Editing a minibinder for a cytochrome P460 domain-containing protein

The binder covers a patch of strands and a neighbouring loop on a bacterial cytochrome P460 domain-containing protein. This surface mixes positively charged arginines with small polar groups and exposed hydrophobic side chains. The binder, a helical protein of 72 residues, meets it with its first two helices.

Target sequence: MIRKASALVLGLGLIASVALADEERVSFPADYKTTFENYVSLDRVQNHDQIIRLFANDIAIKAAKEGRELPNGSVLVGEVYKAKKDPDGKVATSTLGRRMRDKLAAVAVMEKGEGWGDSFPDGLKNGDWDFAIFKPSGERLNKDLNTCRSCHAPMAKTQHLFSLEHLAQ

Starting binder: QKELSKEEIEDLFEEMKDIIRDYKRENRKNKGSPKASKVKEKYKEGMKELFKRYGIDVDLDNFEEFVKEVLQ

The predicted pose of the binder on its target:
């Protein structure tokens, strides 16, 4: 009797694993260019051929500037651009030593929702942050988001963000 | 001066603001040092290069006033 209840609990654990397929929690914030703040542009460290332009909604900006944990409903947008190449195929840089934008390749979004992290194992848990990637058109891309989750997960000291210091400025 | 599309104007303005943000940060780090004038000249030239990529020749002799106008 008690051992049958234990098997039932394991079955519920598998149901929780299926709930991880709810990767569509993070929506495309269609008006982000006009309603969010573009707070920094960076040459991407993780990919030498890319530039990322970062945006955040008002509640994220306010919390970061006040030194607080970003609240549920915080949304961050990353516009991932390809970098221009010179005729030799090398990444072209301006006189300021910055990569120069070519075409927009993808729009990455992070959003924080209450309890959203509860179903992730430790190596993929980013508090209550979750992720999505979209085409420039806003069409959702079917990508393995665990790459995003695993890269961000160790960064608890900066709220799982690479750009927290820029956001707080 | 070349006529720019709406998208080109928006891209130019975004890139101007990116340069200005980087300028203000680096200028702050070098406040009161002999390097401050070189920082200003570096970013002035970078801004001219940006405009030239859009086919525009600009005179930025009053760079600080230009920066304030863009941020309004």
């Amino acid at each position: 009797m008690i051992r049958k209840a234990s098997a039932l609990v394991l079955g519920l654990g598998l149901i929780a694993s299926v709930a991880l397929a709810d990767e569509e929690r993070v929506s495309f914030p269609a008006d982000y260019k006009t309603t969010f703040e573009n707070y920094v542009s960076l040459d991407r460290v993780q990919n030498h051929d890319q530039i990322i332009r970062l945006f955040a909604n008002d509640i994220a900006i306010k919390a970061a500037k006040e030194g607080r944990e970003l609240p549920n409903g915080s949304v961050l947008v990353g516009e991932v651009y390809k970098a221009k190449k010179d005729p030799d195929g090398k990444v072209a840089t301006s006189t300021l030593g910055r990569r120069m934008r070519d075409k927009l390749a993808a729009v990455a979004v992070m959003e924080k929702g209450e309890g959203w992290g509860d179903s992730f194992p430790d190596g993929l848990k980013n508090g209550d942050w979750d992720f999505a990637i979209f085409k420039p058109s806003g069409e959702r891309l079917n990508k393995d988001l665990n790459t995003c989750r695993s890269c961000h997960a160790p960064m608890a000291k900066t709220q799982h963000l690479f750009s927290l210091e820029h956001l707080a400025q | 001066q070349k006529e720019l599309s709406k998208e080109e104007i928006e891209d130019l303005f975004e890139e101007m603001k990116d340069i200005i943000r980087d300028y203000k940060r680096e200028n702050r780090k070098n406040k009161g040092s002999p390097k401050a004038s070189k920082v200003k000249e570096k970013y002035k030239e970078g801004m001219k290069e940006l405009f030239k990529r859009y086919g525009i020749d600009v005179d930025l002799d009053n760079f600080e006033e230009f920066v304030k106008e863009v941020l309004q």

All structures and outcomes here are predictions from a structural model, plausible but untested by experiment. Each variant edits the binder, starting from the best design so far, and is compared with that design.

Problem: Does Ile9→Lys make this binder stickier to the target?

Solution: No, it is predicted to be about equally sticky. Neither the hydrophobic nor the charged side chain keeps contact with the target from this first-helix position. Ile9 stays.

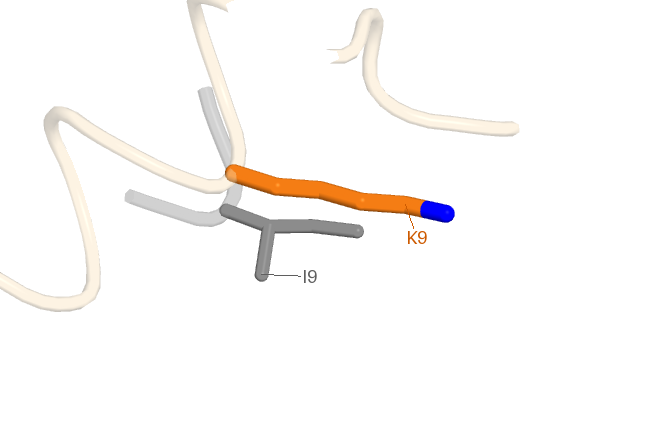
Ile9→Lys, with the old side chain gray and the new one orange; target residues, blue in close-ups, are too distant to appear here. Dashes in these pictures mark polar contacts in a single prediction; the text counts only contacts that most of the models share.

Problem: Does the variant with Asp11→Glu, Lys24→Leu and Phe51→Leu bind less or more avidly than the best design so far?

Solution: About equally avidly, by prediction. In the first helix, Glu11 replaces a hydrogen bond from its backbone to target Arg101 with a salt bridge to that arginine. Positions 24 and 51 lie off the interface. Binder Asp18 also pairs with target Arg101, while binder Glu14 loses its salt bridge to target Arg53 and gains a hydrogen bond to target Asn38. These shifts may cancel, and none of the edits is kept.

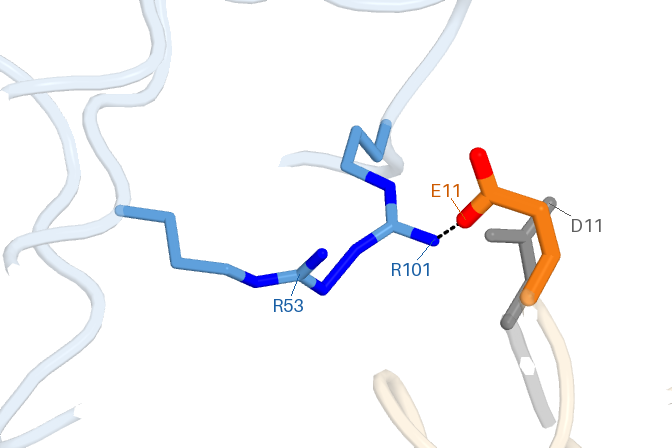
Asp11→Glu, with target Arg53 and Arg101.

Problem: Is Asp18→Ser bad news for binding?

Solution: Yes, the model says it is. Asp18, in the first helix, forms a salt bridge with target Arg53, whereas serine hydrogen-bonds to target Arg98. A neutral hydroxyl is probably a poor substitute for a negative charge among these arginines, so Asp18 stays.

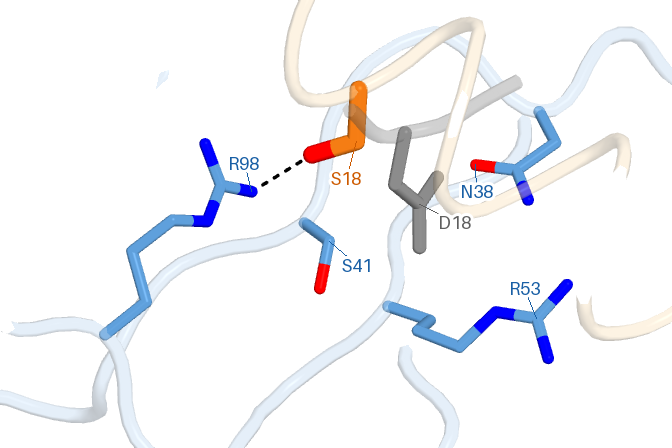
Asp18→Ser, with target Asn38, Ser41, Arg53 and Arg98.

Problem: Is Arg21→Lys favourable or unfavourable for binding?

Solution: Neither; it looks neutral in the model. From the first helix, Arg21 hydrogen-bonds to the side chain of target Asn38 and the backbone of Asn38 and Tyr39, and rests against target Tyr39 and Val40. Lysine retains only the bond to the Asn38 side chain, so the fuller network seems dispensable. With nothing gained, Arg21 stays.

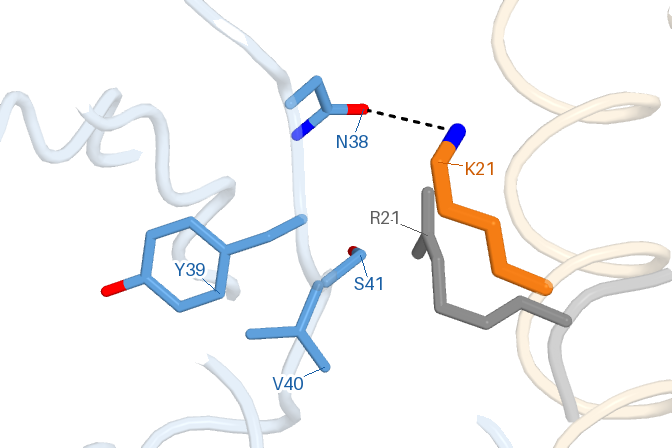
Arg21→Lys, with target Asn38, Tyr39, Val40 and Ser41.

Problem: Does Glu49→Leu give the target a stronger partner?

Solution: No, a far weaker one is predicted. Glu49, in the second helix, lies against Ser94 and Thr95 of the target loop and hydrogen-bonds to both the backbone and side chain of Thr95. Leucine's side chain cannot make such bonds, which may be why the model no longer places the binder reliably. The edit is dropped.

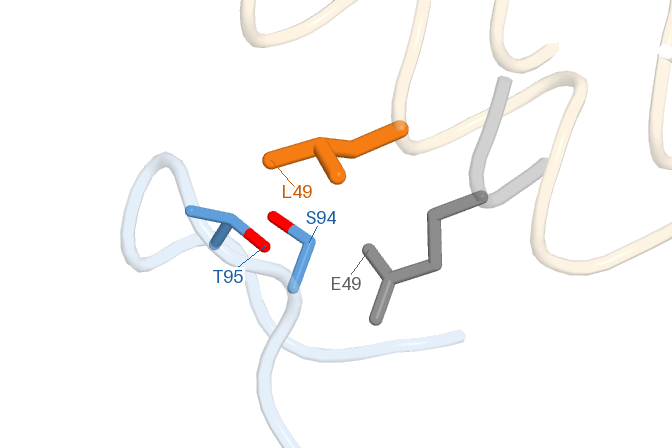
Glu49→Leu, with target Ser94 and Thr95.

Problem: Does Glu49→Thr make the binder stickier?

Solution: No, it is computed to be much less sticky, with no dependable bound arrangement. Threonine can form hydrogen bonds, but it is short, branched and uncharged, and probably cannot reproduce glutamate's hold on target Thr95. Glu49 stays.

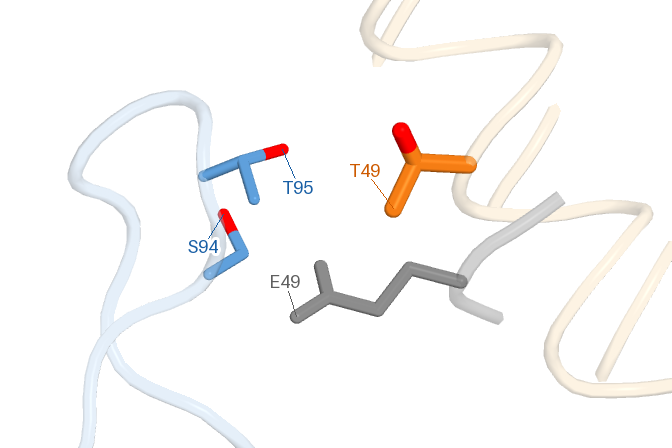
Glu49→Thr, with target Ser94 and Thr95.

Problem: Does the Glu49→Arg variant bind less or more avidly?

Solution: Far less avidly, the model predicts, and the binder's position is again uncertain. Arginine is long and polar, but it reverses the charge and donates hydrogen bonds where glutamate accepts them. Length alone apparently does not satisfy the target loop, and the edit is discarded.

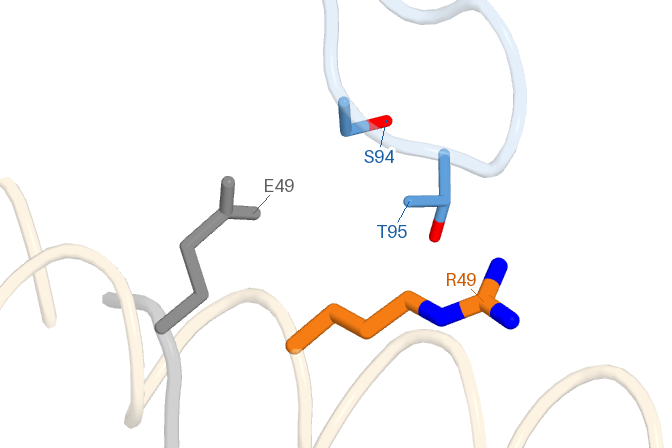
Glu49→Arg, with target Ser94 and Thr95.

Problem: Is Glu49→Asp bad news for binding?

Solution: No, the prediction is neither good nor bad. Aspartate still leans on target Thr95, though it loses the hydrogen bonds and the contact with target Ser94. Set beside leucine, threonine and arginine, this suggests that the acidic group matters more than those particular bonds. Glu49 is retained.

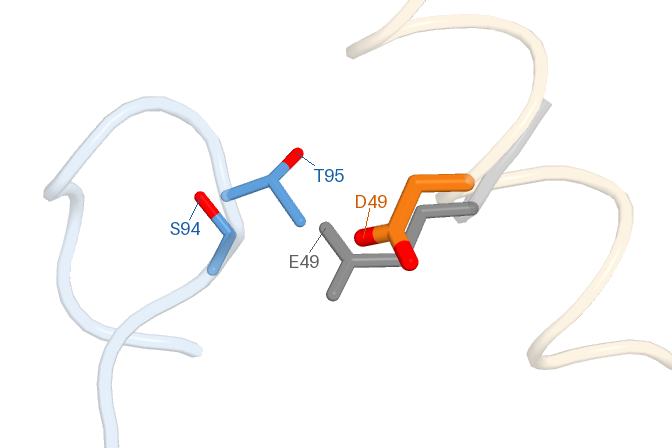
Glu49→Asp, with target Ser94 and Thr95.

Problem: Is Arg53→Tyr, in the binder's second helix, favourable or unfavourable?

Solution: Unfavourable for predicted binding. The arginine lies against target Met100. Tyrosine keeps that contact, and also touches and hydrogen-bonds to target Lys84. The added contacts do not explain the decline, and the binder keeps its arginine.

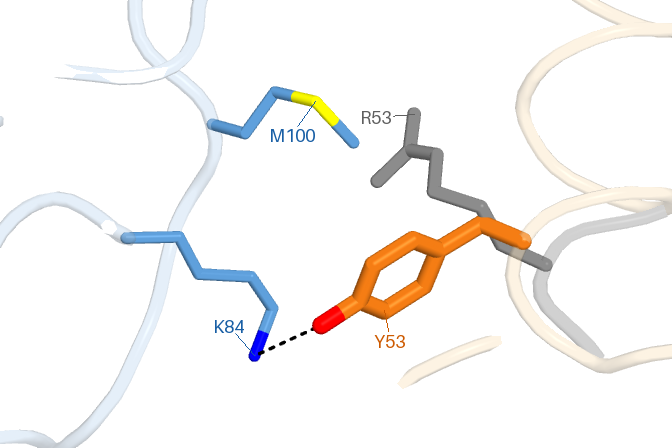
Binder Arg53→Tyr, with target Lys84 and Met100.

Problem: Do Glu15→Trp, Tyr43→Met and Glu45→His together give the target a stronger partner?

Solution: No, a much weaker one is expected, and the model cannot settle on how it docks. Beforehand, Glu15 in the first helix rests against target Arg101, while in the second helix Tyr43 meets target Leu96 and Glu45 grazes target Thr95. Added bulk, lost negative charge or the missing tyrosine ring could each be responsible. All three edits are dropped.

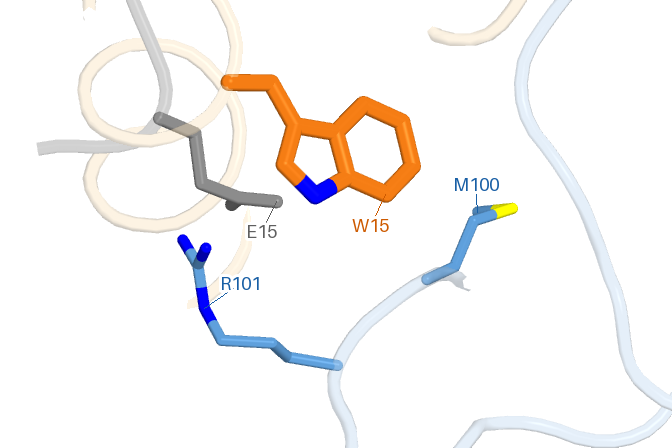
Glu15→Trp, with target Met100 and Arg101.

Problem: Does Asp11→Ser make the binder stickier?

Solution: Yes, it is predicted to be stickier. The backbone of Asp11 hydrogen-bonds to target Arg101, whereas Ser11 only brushes that residue, so the contacts offer no clear reason for the gain. Ser11 is carried forward.

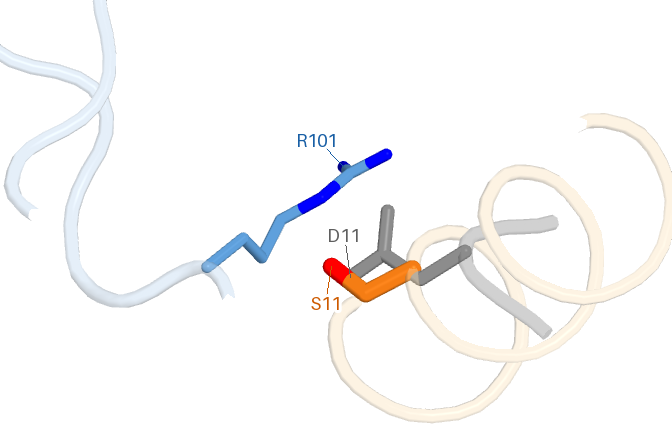
Asp11→Ser, with target Arg101.

Problem: Does the Ile56→Gln variant bind less or more avidly than the best design so far?

Solution: More avidly, as modelled. Position 56 lies in a binder loop, and neither residue makes lasting contact with the target. A polar side chain may suit that loop better, though the interface itself gives no explanation. Gln56 joins Ser11.

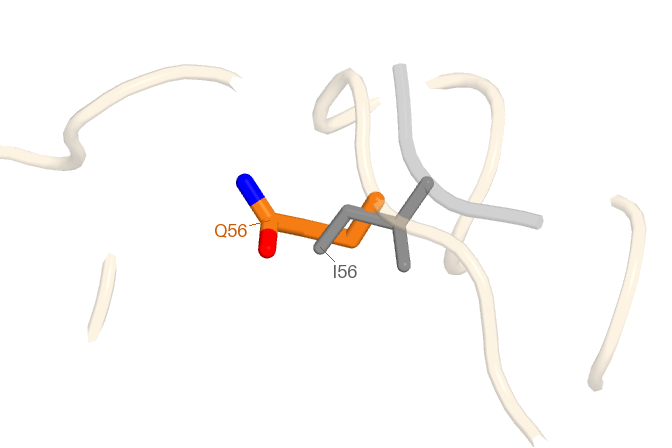
Ile56→Gln, with no target residue near enough to draw.

Problem: Is Glu45→Ala bad news for binding?

Solution: No, predicted binding is about the same. Both residues only skim target Thr95, so the acid at this second-helix position seems to contribute little. The edit is not adopted.

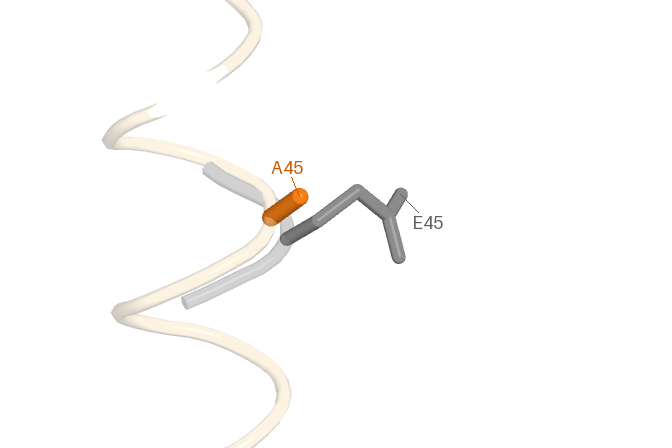
Glu45→Ala, with no target residue close enough to show.

Problem: Is Lys24→Met favourable or unfavourable for binding?

Solution: Neither; the computed effect is neutral. Lysine has no persistent target contact from this part of the first helix, and hydrophobic methionine finds none either. Lys24 stays.

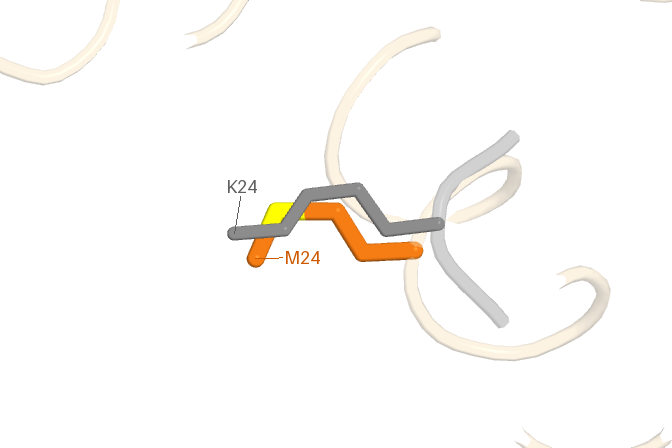
Lys24→Met, with no target residue within drawing range.

Problem: Do Glu14→Met, Ile19→Val and Tyr43→Phe give the target a stronger partner?

Solution: No, a weaker one is predicted. In the best design so far, Glu14 of the first helix forms salt bridges with target Lys33, Arg53 and Arg101, despite lying near the like charge of target Glu79. Methionine instead nestles against target Asn38, Arg53 and Phe55. Binder Asp18 also loses its salt bridges to target Arg53 and Arg101, although binder Glu15 gains one to the latter. Val19 and Phe43 still touch target Leu96, as their predecessors do. Lost charge pairing is a plausible cause, but no edit is tested alone. None is kept.

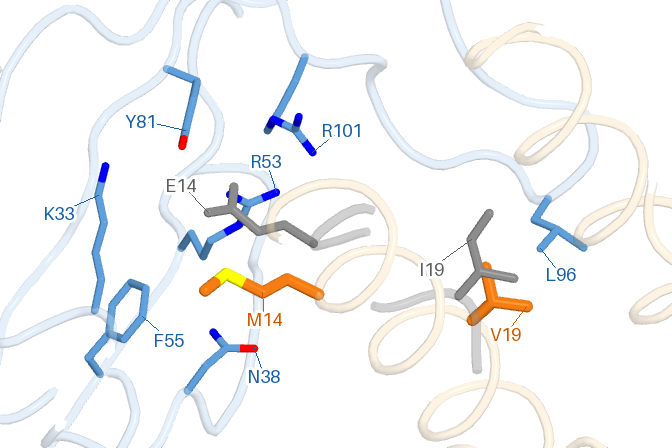
Glu14→Met and Ile19→Val, with target Lys33, Asn38, Arg53, Phe55, Tyr81, Leu96 and Arg101.

Problem: Do Phe51→Leu, Lys52→Glu and Val67→Ile make the binder stickier?

Solution: Yes, stickier in the model. Positions 51 and 52 in the second helix and 67 in the third have no sustained target contact before or after. Elsewhere, binder Arg21 gains a hydrogen bond to target Ser41, and binder Arg25 gains one to the backbone of target Tyr39. Binder Asp18 loses its packing against target Ser41 and its salt bridge to target Arg101. The helices may sit a little differently, but no single edit can take the credit. All three are kept.

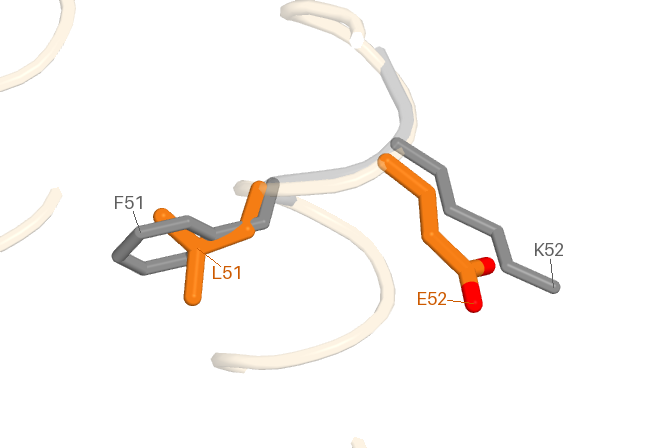
Phe51→Leu and Lys52→Glu, with no target residue near enough to appear.

The best design overall carries Asp11→Ser, Phe51→Leu, Lys52→Glu, Ile56→Gln and Val67→Ile. It is predicted to bind far better than the starting design, through a confidently modelled interface in which Ser11 hydrogen-bonds to target Arg101.

Final binder: QKELSKEEIESLFEEMKDIIRDYKRENRKNKGSPKASKVKEKYKEGMKELLERYGQDVDLDNFEEFIKEVLQ

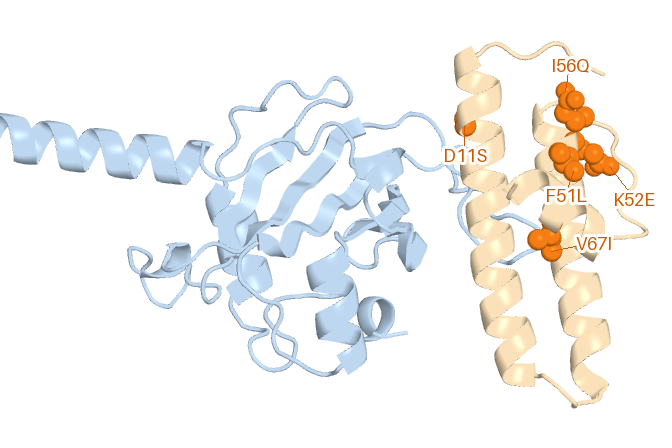
The whole final complex, with the target pale blue, the binder pale orange and the side chains that differ from the start as orange spheres.

The predictions favour a binder with well-placed acids. Position 49 needs glutamate or aspartate beside target Thr95, and leucine, threonine and arginine there are all very costly. Position 18 does better with aspartate, facing target Arg53, than with serine. Glu14 also looks worth keeping among the target's positive charges, though that evidence comes from combined edits.

Around these acids, binder Ile19, Lys42 and Tyr43 cover target Leu96. Position 21 accepts arginine or lysine beside target Asn38, position 11 prefers serine to aspartate, and binder position 53 prefers arginine to tyrosine against target Met100. The predictions favour preserving this face, avoiding hydrophobic replacements for its acids at 14 and 49, and exploring the positions off the interface, where most of the retained edits lie.